A methionine lies on a strand of our target, an ArsR-type helix-turn-helix protein from Candidatus Liptonbacteria, making a greasy spot in a site otherwise rich in charge. Our starting binder, a 124-residue nanobody, meets it with aromatic side chains. Every structure and outcome here comes from computation, and none has been tested at the bench.

The target: MMMGREESSDRSASMPINFRSKLHIALLRHYFANPRAEYFVRDLARTLSFNGTHISRELRLLSRAGVFMSVRRGKEKYYRINKEYPLCQEFRKIVEYTNKSTS

The starting nanobody: QVQLQESGGGLVQTGGSLRLSCKASGRKFRIYEMAWSRQAPGKQREFVASIEFSDGSTYYSGSVKGRFTVSRDNAKETVYLQMNDLKPEDSAVYYCAAAARSPDDEDYSFEYYWGRGTQVTVSS

The predicted pose of the binder on its target:
Amino acid sequence: MMMGREESSDRSASMPINFRSKLHIALLRHYFANPRAEYFVRDLARTLSFNGTHISRELRLLSRAGVFMSVRRGKEKYYRINKEYPLCQEFRKIVEYTNKSTS
Amino acid sequence: QVQLQESGGGLVQTGGSLRLSCKASGRKFRIYEMAWSRQAPGKQREFVASIEFSDGSTYYSGSVKGRFTVSRDNAKETVYLQMNDLKPEDSAVYYCAAAARSPDDEDYSFEYYWGRGTQVTVSS
Repeated sequence: MMMGREESSDRSASMPINFRSKLHIALLRHYFANPRAEYFVRDLARTLSFNGTHISRELRLLSRAGVFMSVRRGKEKYYRINKEYPLCQEFRKIVEYTNKSTS
Repeated sequence: QVQLQESGGGLVQTGGSLRLSCKASGRKFRIYEMAWSRQAPGKQREFVASIEFSDGSTYYSGSVKGRFTVSRDNAKETVYLQMNDLKPEDSAVYYCAAAARSPDDEDYSFEYYWGRGTQVTVSS
């Protein structure tokens, strides 16, 4: 009779934002500076100087987590911040604080 | 699907007031934002005002700030646009829009829905 090992369940549903990720921080700063903004990935890639495939992947994941929302307009997909995400205000405060501290 | 019904348009003299209403209806939807835009003949549609349903934040174009007020009915999917101190350049078809999704969807995605519009005409 073999005893199975109990494997710990990863609680990966904790924090979708990685504050060590330059891309995550750049996205938050950009969107909180323009709270009604909806952006194409192509425009974000140019504006933030990140690879568009990387931005697209991260925005899709963050949208599934509810940090962002996708907006469909015809054949095109835009993203905007989800103000109903439970930590949205906390993210905004962190981004606003770090923006000011470099002066 | 979300259906939007605007009402309250009409003819008014310069300096007058109008109140527009927009009611959203349909089955199993959640609204995140409702907005007003307008289009005068020969011009592009322009943003007028919006209200976020999450926290009640309001936004206005510079041309209407201080004269127009957007508000919502707390218990209903209805928004209003109070338009005061109307000017001839405010004459346009006013469109209601809503950003909405089905709460049954797993993805956080929404679409914009548009009403048919209501005419506002400001005479001198």

Numbering runs straight along each chain, not by an antibody scheme. Each mutant is made from the baseline, the best design so far, and compared with it. Edited residues are always the binder's, and their contact partners the target's.

We begin in CDR1, the first binding loop, with arginine 30 to histidine. The arginine forms a salt bridge with the target's Glu84. The thing to know about this edit is that it strengthens the predicted interaction, so it joins the baseline. His30 hydrogen-bonds to Glu84 and rests against it, perhaps fitting more snugly than a long, flexible arginine, though contacts also shift in the other loops.

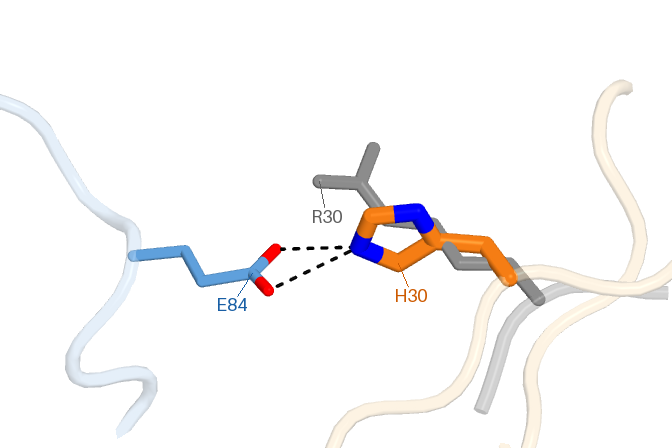
Arginine 30 to histidine beside Glu84, with the old side chain gray, the new one orange and target residues blue. The close-ups each come from a single predicted structure, whose polar contacts are dashed; only those that persist from model to model count as bonds in the text.

Next come tyrosine 32 to phenylalanine and, in CDR2, glutamate 52 to glycine. Tyr32 touches the target's Met69 and Glu84, while Glu52 pairs with Arg80 and Lys83. The consequence for modelled binding is a large gain, and both edits are kept. Phe32 touches only Met69, Gly52 has no steady partner, and the binder's Ser57 gains a hydrogen bond to Lys83. Shedding the hydroxyl may suit the methionine, or glycine may let CDR2 settle; we cannot separate the two.

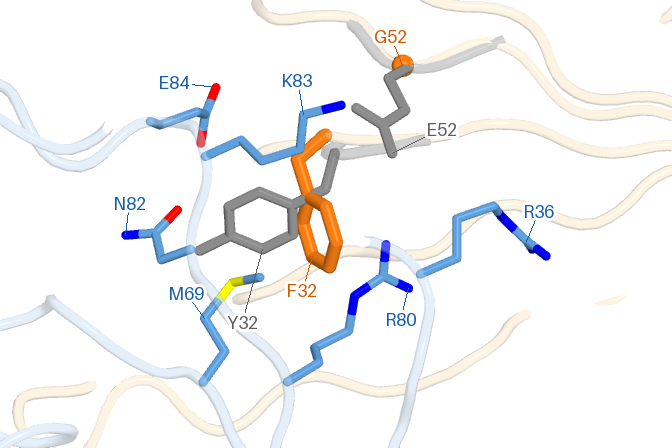
Tyrosine 32 to phenylalanine and glutamate 52 to glycine, near the target's Met69, Arg80, Lys83 and Glu84.

Phenylalanine 110 to valine alters a CDR3 residue that lies against the target's Met69, Ser70, Val71 and Arg80 and bonds backbone to backbone with Ser70. This mutant should bind far less avidly than the baseline. It has no reliable placement, probably because valine cannot cover the same surface.

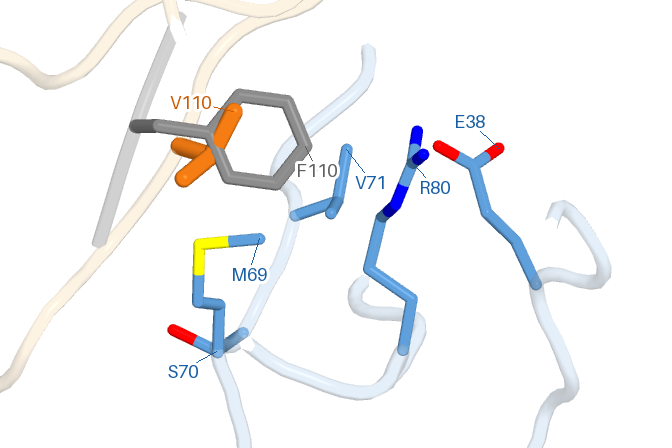
Phenylalanine 110 to valine, with the target's Met69, Ser70, Val71 and Arg80.

Phenylalanine 32 to isoleucine replaces the CDR1 ring resting on Met69. The binder bearing it is predicted to engage the target much less tightly. Isoleucine still reaches Met69, so the contacts don't explain the drop; a flat face may matter.

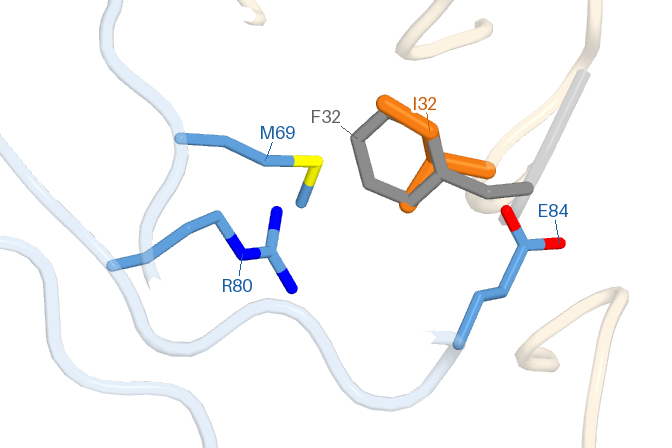
Phenylalanine 32 to isoleucine, with the target's Met69, Arg80 and Glu84.

Serine 57 to aspartate changes a hydrogen-bond partner of Lys83, while phenylalanine 110 to tyrosine extends the ring beside Val71 and Arg80. Relative to the baseline, this mutant is expected to bind worse. Yet Asp57 forms a salt bridge with Lys83, and Tyr110 keeps the old contacts and adds a hydrogen bond to Glu38. Stripping water from these polar groups may cost more than the bonds repay.

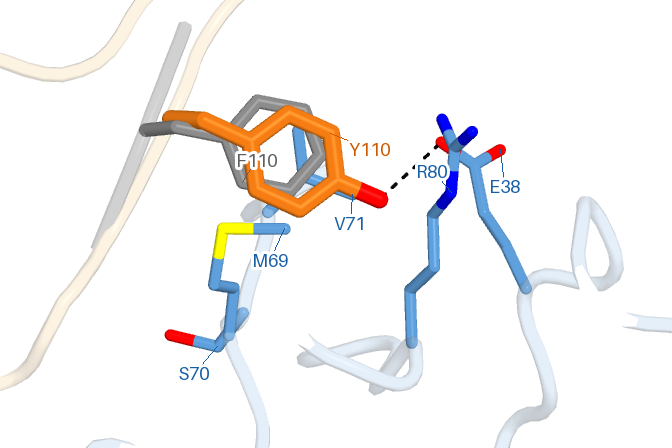
Phenylalanine 110 to tyrosine, with the target's Glu38, Val71 and Arg80.

Phenylalanine 32 to tryptophan enlarges the ring on Met69. Here's the deal with this mutant: predicted binding is far worse. No convincing complex emerges, suggesting that the double ring is too bulky.

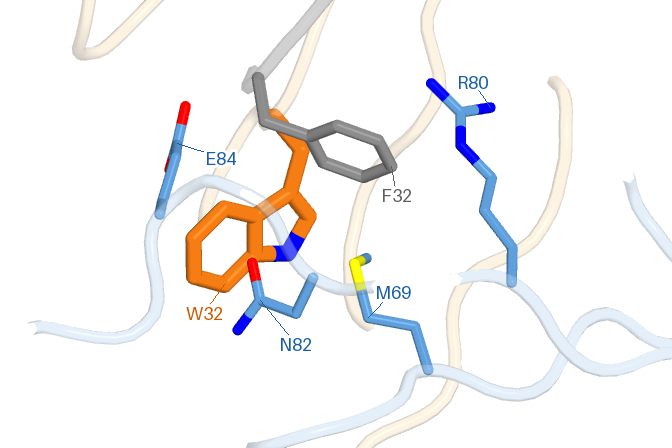
Phenylalanine 32 to tryptophan, with the target's Met69, Arg80, Asn82 and Glu84.

Phenylalanine 110 to proline changes both the ring against the target's strand and the backbone bonded to Ser70. This greatly weakens the computed interaction, leaving the binder's position uncertain. Proline has neither an aromatic face nor a backbone NH, and either absence could matter.

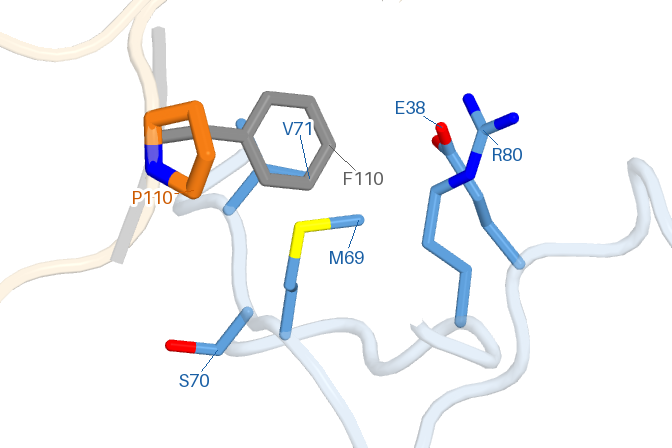
Phenylalanine 110 to proline, overlaid on the baseline's pose by the target's Met69, Ser70 and Val71.

Tyrosine 108 to arginine swaps a CDR3 residue that touches Ser63, Arg64, Gly66 and Met69 and pairs with Ser70's backbone. For predicted binding, that means a heavy loss. There is no dependable docking, plausibly because the ring is gone and a positive charge now faces the target's Arg64.

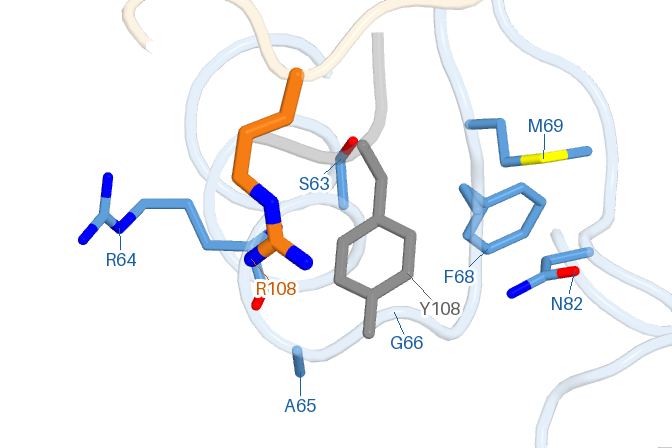
Tyrosine 108 to arginine, overlaid on the baseline's pose by the target's Ser63, Arg64, Gly66 and Met69.

Phenylalanine 32 to glutamine comes with tyrosine 112 to arginine. The former ring sits on Met69; the latter, in CDR3, hydrogen-bonds to Glu38 and Arg80. In the prediction, this mutant binds much less avidly and finds no clear seat. Glutamine may be too polar for the methionine, or arginine may repel the target's Arg80.

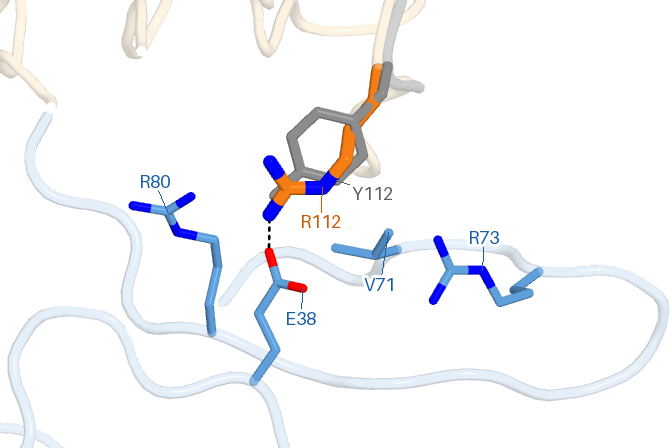
Tyrosine 112 to arginine, with the target's Glu38, Val71, Arg73 and Arg80.

Tyrosine 112 to serine, on its own, shortens that partner of Glu38 and Arg80. This binder is expected to engage far less tightly than the baseline. Its placement is unresolved: serine keeps a hydroxyl, but presumably cannot reach as far or pack like a ring.

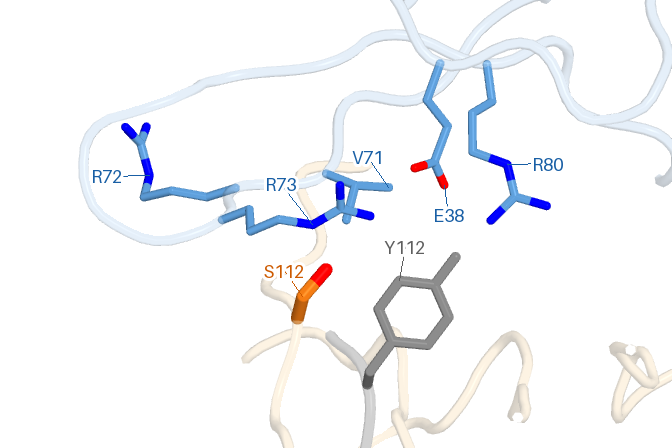
Tyrosine 112 to serine, with the target's Glu38, Arg73 and Arg80.

Serine 57 to glutamate is paired with aspartate 107 to tyrosine in CDR3. Ser57 hydrogen-bonds to Lys83, while Asp107 has a salt bridge to Arg64 and a backbone hydrogen bond to Ser63. Relative to the baseline, modelled binding is far worse. Glu57 bridges to Lys83 and Arg92, Tyr107 keeps the Ser63 bond but merely leans on Arg64, and the binder's Tyr108 slips off Ser63. The CDR3 losses may outweigh the new charge pairs.

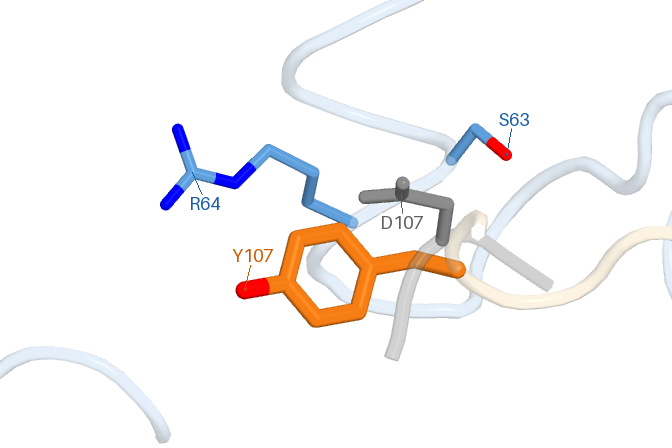
Aspartate 107 to tyrosine, with the target's Ser63 and Arg64.

Aspartate 55 to alanine neutralizes a CDR2 residue salt-bridged to Lys83. The thing to know here is that the predicted interaction weakens sharply. No trustworthy arrangement remains, which suggests that this charge pair anchors the loop.

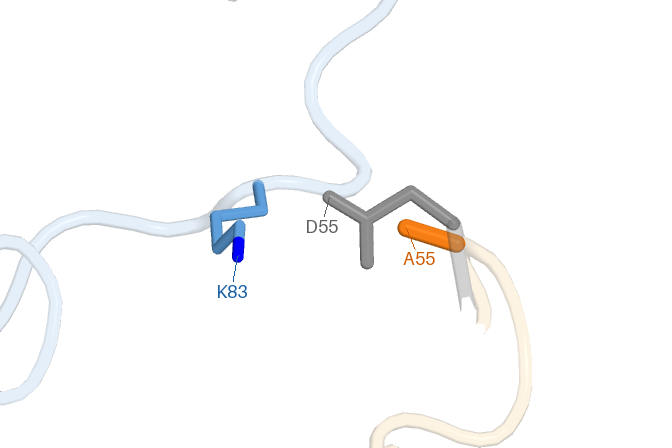
Aspartate 55 to alanine, overlaid on the baseline's pose by the target's Lys83.

Histidine 30 to leucine and phenylalanine 32 to tyrosine change the partners of Glu84 and Met69, respectively. The computed consequence is a large loss of binding, with no well-defined complex. Leucine's side chain cannot hydrogen-bond to Glu84, and tyrosine docked in earlier designs, so leucine is a suspect, but either edit could contribute.

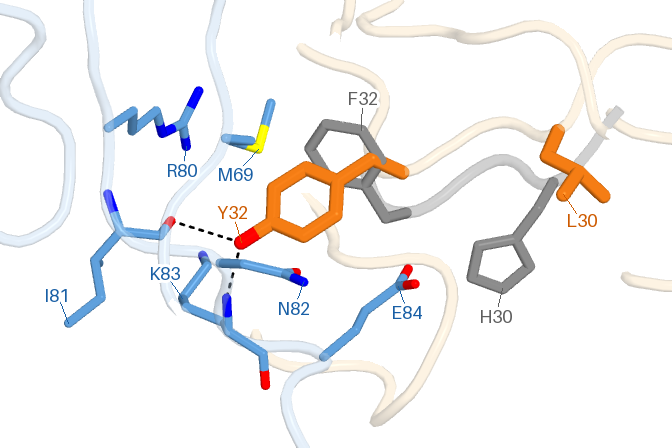
Histidine 30 to leucine and phenylalanine 32 to tyrosine, with the target's Met69 and Glu84.

Phenylalanine 32 to valine shrinks the side chain on Met69, while serine 54 to glutamate changes a CDR2 residue touching Glu84. This mutant is expected to bind far less avidly. Its docking is uncertain; valine may be too short, and the new glutamate may repel Glu84.

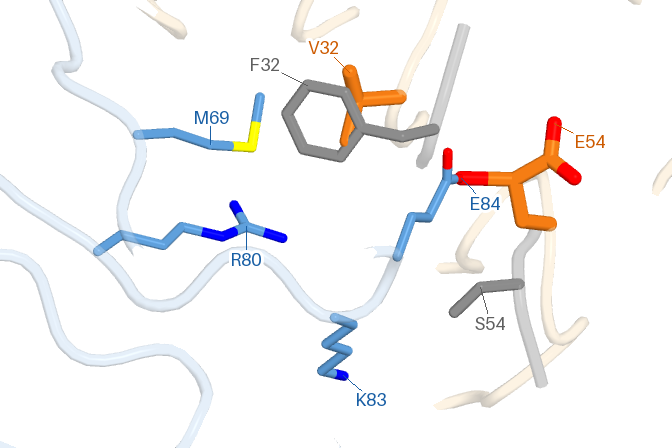
Phenylalanine 32 to valine and serine 54 to glutamate, with the target's Met69, Lys83 and Glu84.

Phenylalanine 32 to serine puts a small polar group where the ring meets Met69. The modelled binder engages much less tightly and has no settled position. Serine probably offers the methionine too little nonpolar surface.

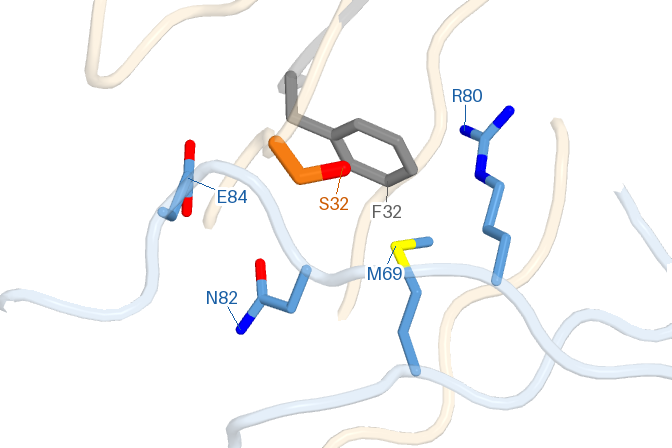
Phenylalanine 32 to serine, with the target's Met69, Arg80 and Glu84.

Serine 50 to alanine in CDR2 accompanies serine 102 to aspartate in CDR3. Ser50 hydrogen-bonds to Arg36, and Ser102 has no steady target contact. Relative to the baseline, the pair is predicted to bind better, and both edits carry forward. Ala50 now nestles against Arg36, while Asp102 still lacks a partner. Better packing or an indirect effect on CDR3 could be responsible, but the contacts don't settle it.

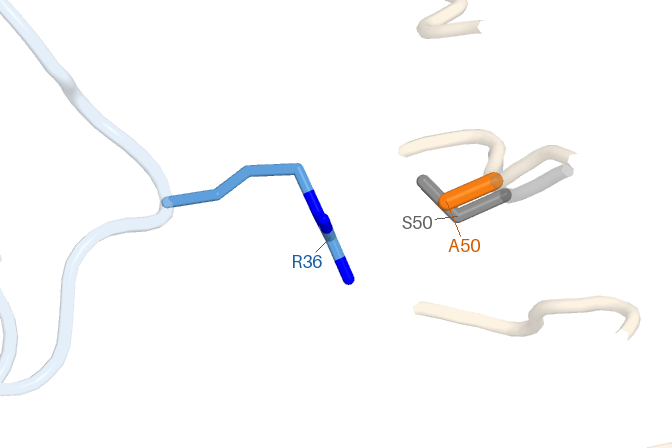
Serine 50 to alanine, with the target's Arg36.

Phenylalanine 32 to leucine offers Met69 a branched chain in place of its ring. Here's the deal: computed binding is far worse. Leu32 still touches Met69, but the binder's Tyr108 loses that methionine and its Ser57 loses Lys83. The ring may help hold the wider interface in register.

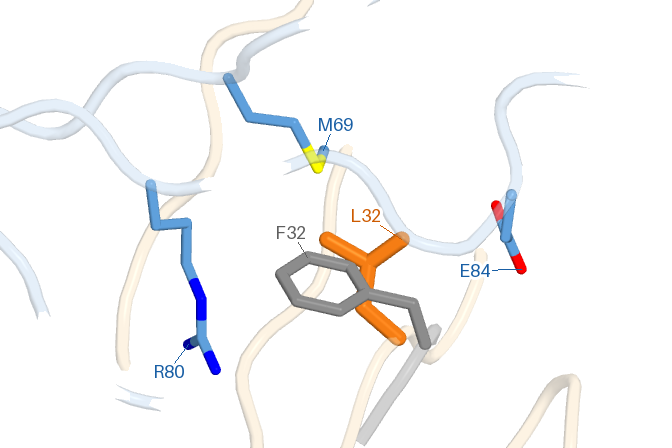
Phenylalanine 32 to leucine, with the target's Met69, Arg80 and Glu84.

Tyrosine 108 to leucine comes with serine 109 to alanine. Tyr108 reaches from the target's Ser63 to Ser70, which Ser109 only grazes. Together the edits greatly weaken the predicted interaction. Leu108 keeps Gly66 and Met69 but loses Ser63, Arg64 and the Ser70 backbone bond. Ala109 and other CDR3 residues pick up the target's Arg72, hinting that the loop shifts to a poorer fit.

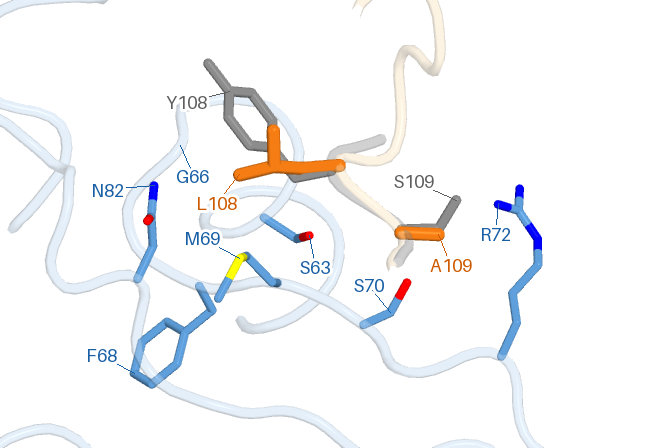
Tyrosine 108 to leucine and serine 109 to alanine, with the target's Ser63, Met69, Ser70 and Arg72.

Phenylalanine 110 to aspartate puts a charge where the ring meets Met69, Ser70, Val71 and Arg80. The result is a steep loss in modelled binding, with no credible placement. Any attraction to Arg80 apparently cannot replace the nonpolar packing.

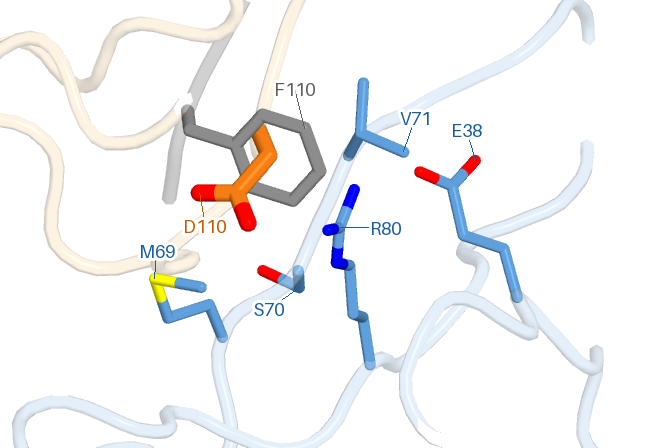
Phenylalanine 110 to aspartate, overlaid on the baseline's pose by the target's Met69, Val71 and Arg80.

The best design carries arginine 30 to histidine, tyrosine 32 to phenylalanine, serine 50 to alanine, glutamate 52 to glycine and serine 102 to aspartate. It is predicted to bind far better than the start, with a confidently modelled interface.

Its sequence: QVQLQESGGGLVQTGGSLRLSCKASGRKFHIFEMAWSRQAPGKQREFVAAIGFSDGSTYYSGSVKGRFTVSRDNAKETVYLQMNDLKPEDSAVYYCAAAARDPDDEDYSFEYYWGRGTQVTVSS

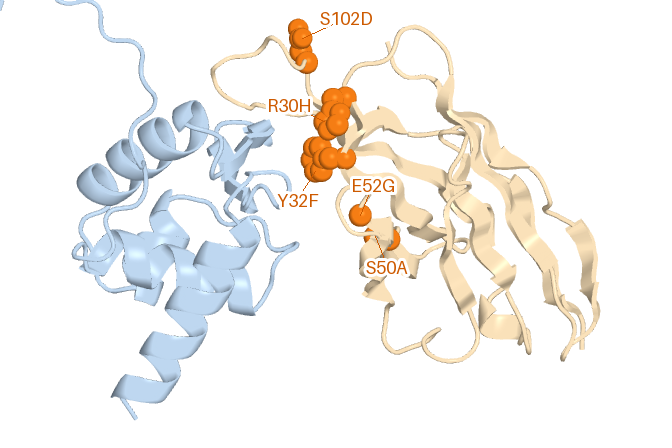
The whole complex, with the target pale blue, the binder pale orange and side chains that differ from the start as orange spheres.

So what does this target want? The predictions favor aromatic rings around its Met69, supplied by the binder's Phe32, Tyr108 and Phe110, with the last two also pairing with the backbone of the target's Ser70. Around that core, they favor well-placed polar partners: His30 for the target's Glu84, Asp55 for its Lys83, and Tyr112 for its Glu38 and Arg80. The binder's Glu33, never edited, bridges to the target's Arg36 and Arg80. Small residues at binder positions 50 and 52 look suitable, though each arrived with another edit.

The predictions argue against trading the core rings for aliphatic, polar or charged side chains, enlarging position 32 to tryptophan, shortening Tyr112 or removing the acid at 55. Nor do they reward salt bridges for their own sake: both mutants with an acid at binder position 57 gain charge pairing there and, with their companion edits, still fall behind.